# Fitting a minibinder to a beta-glucoside PTS IIA component

The target is the IIA component of a beta-glucoside-specific phosphotransferase system (PTS) from Bacilli. The site is a largely helical surface where hydrophobic side chains mix with charged ones, and a 90-residue minibinder lay against it with its second and third helices.

Target sequence: MADNNELTTELDSMAIILHAGNAKSCAFEALKEVKERNTEAFTRKITEAKEEIKLAHRAHAELLRKLSSENRMKEVDLLLVHAEGHLSSTDIAVDMIRELGEIYQWKWSLSNE

Starting binder: GEEEVEEIVEAMRKPVRDRYRRFYDDDNEIAKLLFSQLFDVVQAILDILLEIDDPKAVKRVAKKFDALLHKYEDRLREQILALFDDDDDD

Modelled complex:
Amino acid sequence: MADNNELTTELDSMAIILHAGNAKSCAFEALKEVKERNTEAFTRKITEAKEEIKLAHRAHAELLRKLSSENRMKEVDLLLVHAEGHLSSTDIAVDMIRELGEIYQWKWSLSNE
Amino acid sequence: GEEEVEEIVEAMRKPVRDRYRRFYDDDNEIAKLLFSQLFDVVQAILDILLEIDDPKAVKRVAKKFDALLHKYEDRLREQILALFDDDDDD
């Protein structure tokens, strides 16, 4: 019983990492697209990145709610802390890449190209 | 042009490096782990700013970056402190 709870918590932490990783990947792909003047692809990829980061945040909140409701907050471990770090760094990456993409779009609109 | 952008990028990099050193000097392994993840993302962003090579655009991003860095650094610090408070049951 306790071993199953530990495995489930580990799997929940891995889900956070997966979604955060997907969001970060989508954001950097979007940046590549806008650098090549593919503005529509940039917007699509940024939207996908925001959707993935929302899924990561939801998975994180659900895990914390589960641990709290089961009085298991002391089971927070290094893997969950690692996942929280991924989530935070990905939040920054997505936000900054959005700003960088707007700069490229503005640059392309001035060059009329 | 390129020299001005390089100066701005270095000014952005310094606070990240200094915050890293502070946590390293505090010998907090959890904080070091969390900030290593942030550092990798920051370095990638700074490399891109060097490619843009537009001082006005880079200054705008640098201002936003500083605000975001402080916000997320504070959030991470609060999470780490909460874990230490929960450890006093040892």

All structures and outcomes here were computed by a structure prediction model, and real binding may differ. Each mutant was built on the running best and compared with it.

## The edges of the interface

L34M was predicted to have no effect on binding. Leu34, on the binder's second helix, rested against target Val81, and methionine did the same, while binder Ile30 also reached that valine. Binder Tyr72 lost its packing against target Asp91. The starting design remained the running best.

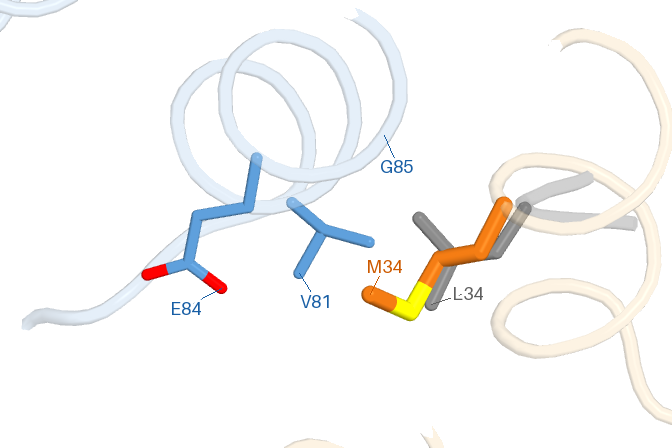
L34M near target Val81, Glu84 and Gly85, with the old side chain in gray, the new one in orange and target residues in blue. The close-ups each come from a single predicted structure, whose polar contacts are dashed; some don't hold up in repeat predictions, and the text doesn't count them.

For I52L, the predicted outcome was unchanged affinity. In the loop after the second helix, leucine preserved isoleucine's contact with target Tyr104 and added target Lys107. Either hydrophobic shape seemed to serve.

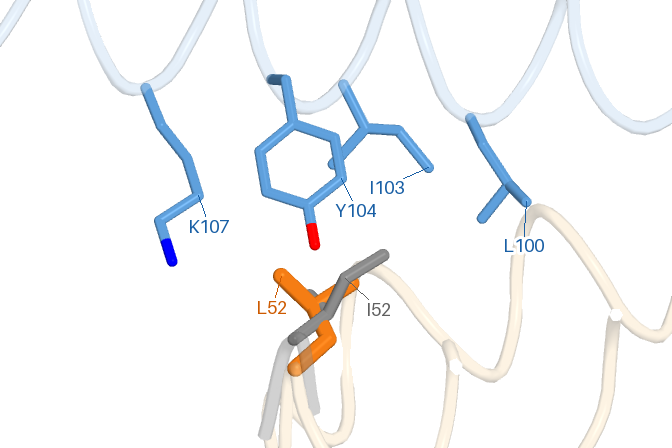
I52L with target Leu100, Ile103, Tyr104 and Lys107.

L76Q was modelled as equivalent to the running best. Leu76, on the binder's third helix, lay against target Ser88, whereas glutamine only grazed Ser88 and Gly85. A leucine facing a small polar residue may have had little to lose.

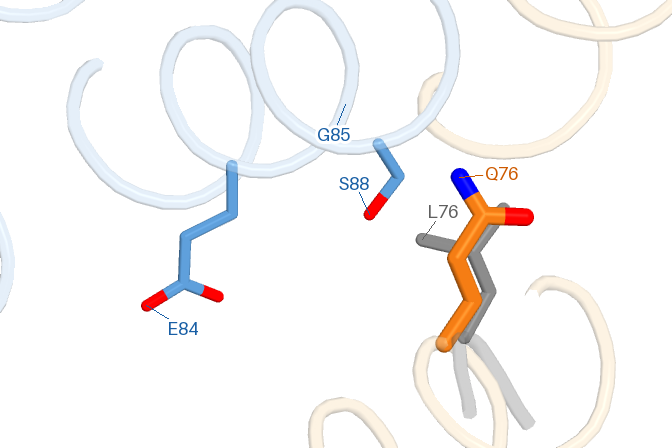
L76Q beside target Glu84, Gly85 and Ser88.

## Facing target Met96 and Phe28

F65D was predicted to be unfavorable. Phe65, on the third helix, had leaned on target Met96, and with aspartate there the model could not place the binder confidently. Replacing a ring with a short, charged group probably removed hydrophobic packing and left a carboxylate in greasy surroundings. The mutation was dropped.

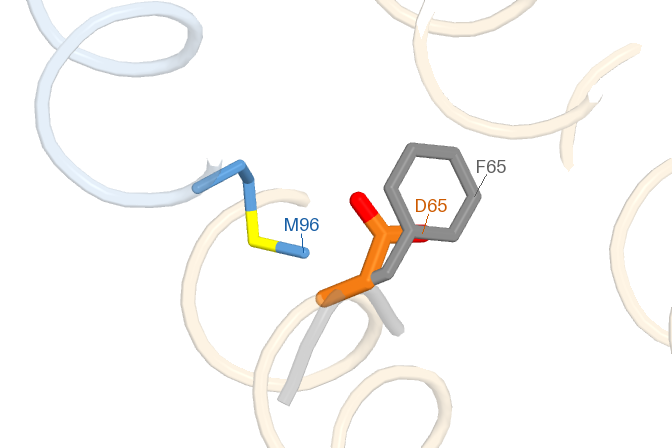
F65D and target Met96.

A44F brought no change in computed affinity. Ala44, on the second helix, touched target Phe28, and phenylalanine extended to target Leu31 and Ile97 as well. Other contacts shifted, and binder Lys64 lost its salt bridge to target Glu99, which may have offset the extra packing. The mutation was not kept.

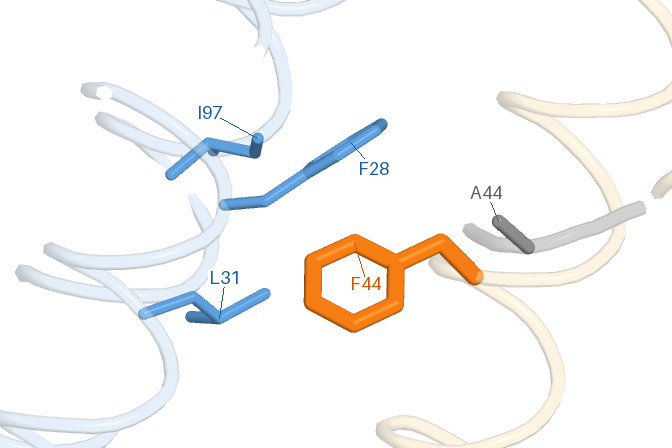
A44F among target Phe28, Leu31 and Ile97.

## The Val81 end

L76V matched the running best in predicted strength. The shorter valine gave up target Ser88 and found no lasting partner. Together with L76Q, this suggested that the leucine contributed little.

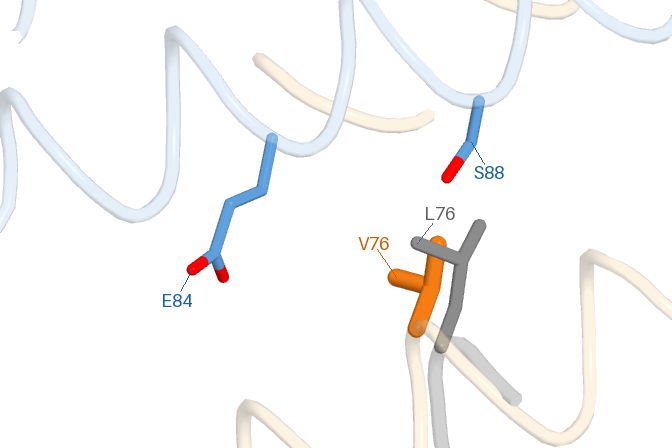
L76V near target Glu84 and Ser88.

L34Y had no expected effect on binding. Tyrosine retained the leucine's contact with target Val81 and spread onto Glu84 and Gly85. The position apparently had room for a ring but did not reward one.

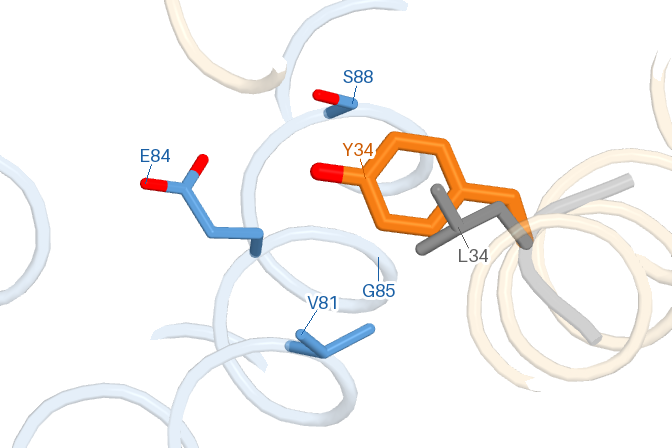
L34Y with target Val81, Glu84, Gly85 and Ser88.

With L83M, predicted affinity stayed level. Leu83, late in the third helix, met Val76 in a target loop, and the more flexible methionine also reached target Val81 and Glu84.

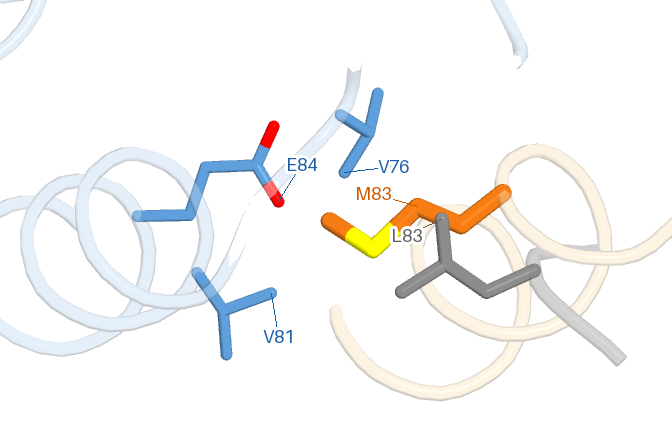
L83M alongside target Val76, Val81 and Glu84.

L83F also came out even with the running best in the model. Its ring covered target Val76, Asp77, Leu78 and Val81, where leucine had met only Val76. Extra contact at this edge seemed to count for little, and the starting design still stood.

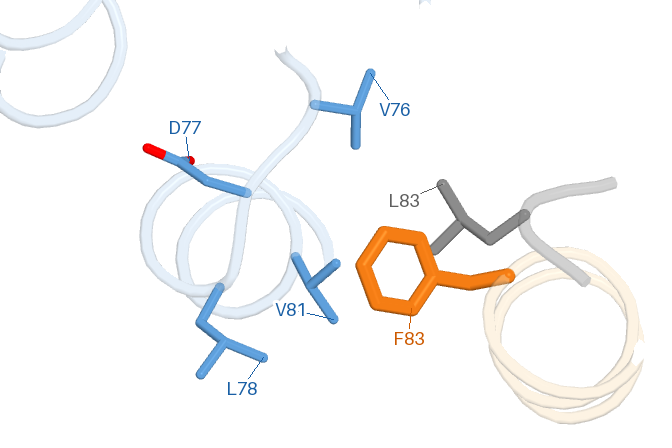
L83F with target Val76, Asp77, Leu78 and Val81.

## The second helix near target Lys35 and Phe28

I48E was predicted to favor binding. Binder Ile48 had sat against target Leu31 and Leu100. Glutamate kept both contacts while adding a salt bridge to target Lys35 and a hydrogen bond to target Tyr104. It likely suited this boundary because its carbon stem could rest on the leucines while its charged tip reached polar partners. This mutant became the running best.

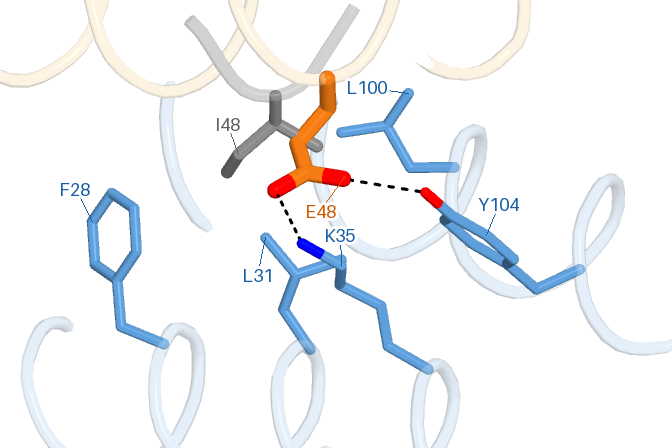
I48E among target Phe28, Leu31, Lys35, Leu100 and Tyr104.

For I45L, the computed outcome was a gain in affinity. Binder Ile45 had contacted only target Met96, whereas leucine also engaged Phe28, Ala93 and Ile97. Binder Phe65 picked up target Leu100, and binder Leu76 settled against target Ser88. Leucine branches farther from the backbone than isoleucine, which probably let it fill this hydrophobic patch better. The running best became I45L/I48E.

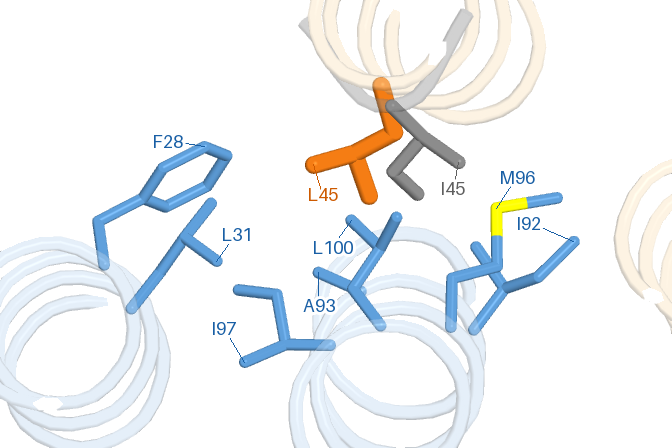
I45L surrounded by target Phe28, Leu31, Ile92, Ala93, Met96, Ile97 and Leu100.

## Along the binder's two contacting helices

I30H was modelled as equivalent to the running best and was not retained. Ile30, early in the second helix, touched target Val81. Histidine added target Leu78, and binder Leu33 gained target His82, again without apparent benefit at this end.

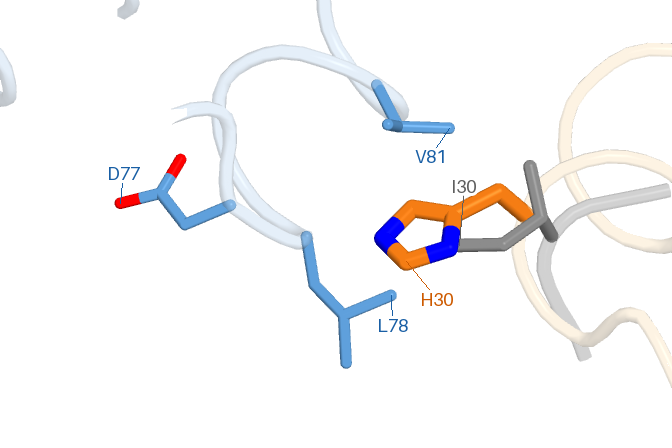
I30H near target Asp77, Leu78 and Val81.

V42L was unfavorable in the prediction. Val42, on the second helix, lay against target Met96, but leucine met target Ile92 instead. Binder Glu48 and Phe65 both lost target Leu100, and binder Leu69 lost Ile92, although binder Val61 gained target Glu99. The larger side chain may have nudged the helices out of their close fit, and valine stayed.

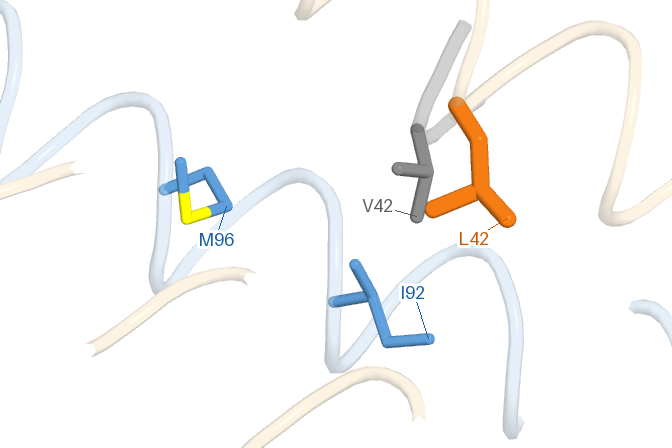
V42L with target Ile92 and Met96.

A57M left expected affinity unchanged. Ala57, early in the third helix, only brushed target Ile103, while methionine lay against Ile103, Trp106 and Lys107. Binder Lys56 and Arg60 also reached Trp106. However, the salt bridge from binder Lys64 to target Glu99 disappeared, along with some packing on target Ile92 and Leu100, so gains and losses may have cancelled. Alanine was retained.

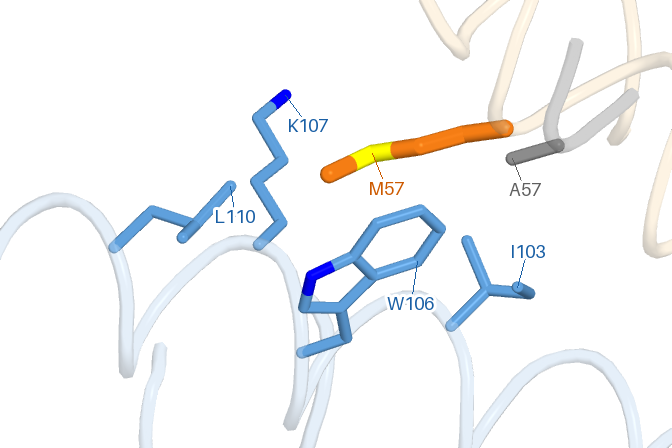
A57M beside target Ile103, Trp106, Lys107 and Leu110.

L33V equalled the running best in predicted strength. Leu33, on the second helix, had touched target Leu78 and Val81, and valine held neither consistently. Those contacts appeared dispensable, and I45L/I48E remained the running best.

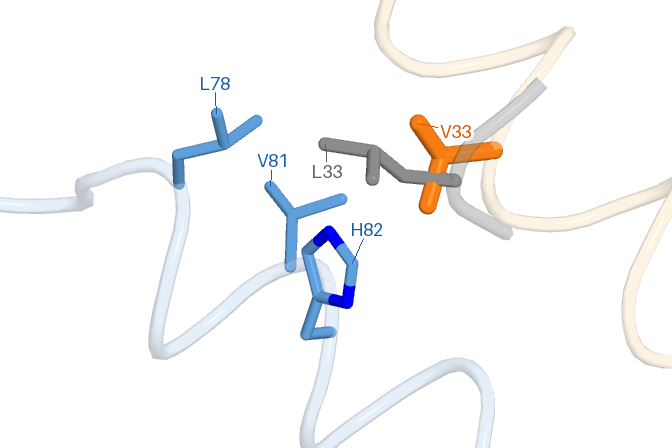
L33V near target Leu78, Val81 and His82.

V41A was predicted to help binding. Val41, on the second helix, had contacted target Ser89 and Ala93, and alanine kept only Ser89. Farther away, binder Leu83 gained target Glu84 and binder Phe84 gained target Val76, while binder Leu69 and Leu76 lost target Ile92 and Ser88, respectively. These contacts did not clearly explain the result, though a smaller side chain may have let the helix sit more comfortably. The mutation was carried forward.

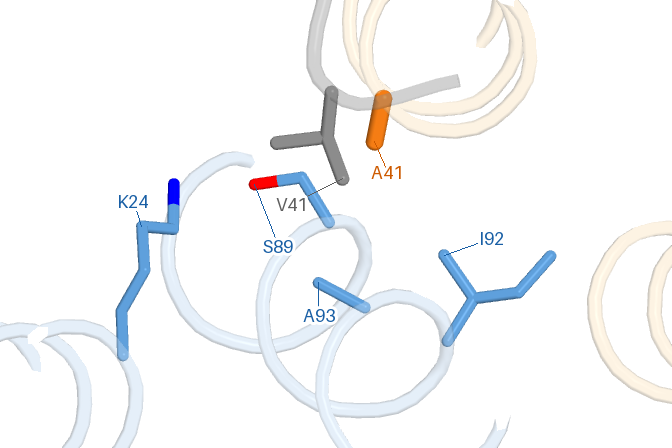
V41A with target Lys24, Ser89, Ile92 and Ala93.

## What this target wants

The best design overall was V41A/I45L/I48E. It was predicted to bind far better than the start, with a confidently modelled interface.

Final binder: GEEEVEEIVEAMRKPVRDRYRRFYDDDNEIAKLLFSQLFDAVQALLDELLEIDDPKAVKRVAKKFDALLHKYEDRLREQILALFDDDDDD

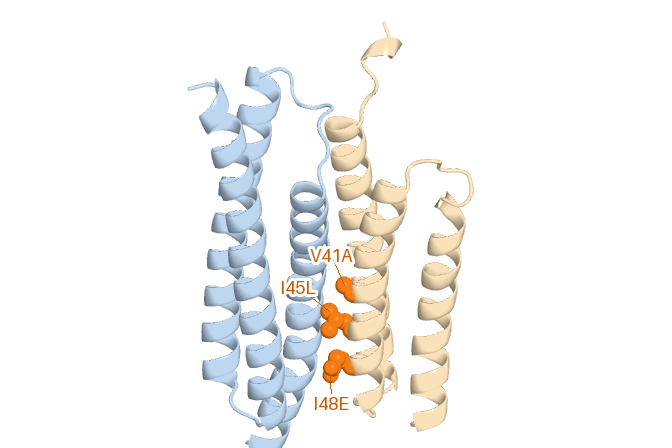
The final complex, with the target in pale blue, the binder in pale orange and the side chains that differ from the start as orange spheres.

The predictions favored a closely fitted hydrophobic center over target Phe28, Met96, Ile97 and Leu100. On the binder, that meant leucine at 45, phenylalanine at 65 and a compact valine at 42, next to a small alanine at 41 facing target Ser89. Binder Leu38, Leu49 and Leu68 added to this packing but were never varied.

At the border of that patch, the model preferred glutamate at binder position 48, where it could lie on the target's leucines and pair with target Lys35. Binder Glu51 shared that lysine, Lys64 paired with target Glu99 and Glu102, Arg75 paired with target Asp91, and Tyr72 hydrogen-bonded to target Asp95, although none of these was tested directly.

The changes to avoid, according to the predictions, were aspartate in place of binder Phe65 and added bulk at 42. Binder positions 30, 33, 34, 44, 52, 57, 76 and 83 tolerated the substitutions tried, with no computed gain. The model favored the right shape in the center and matched charge beside it over simply touching more of the target.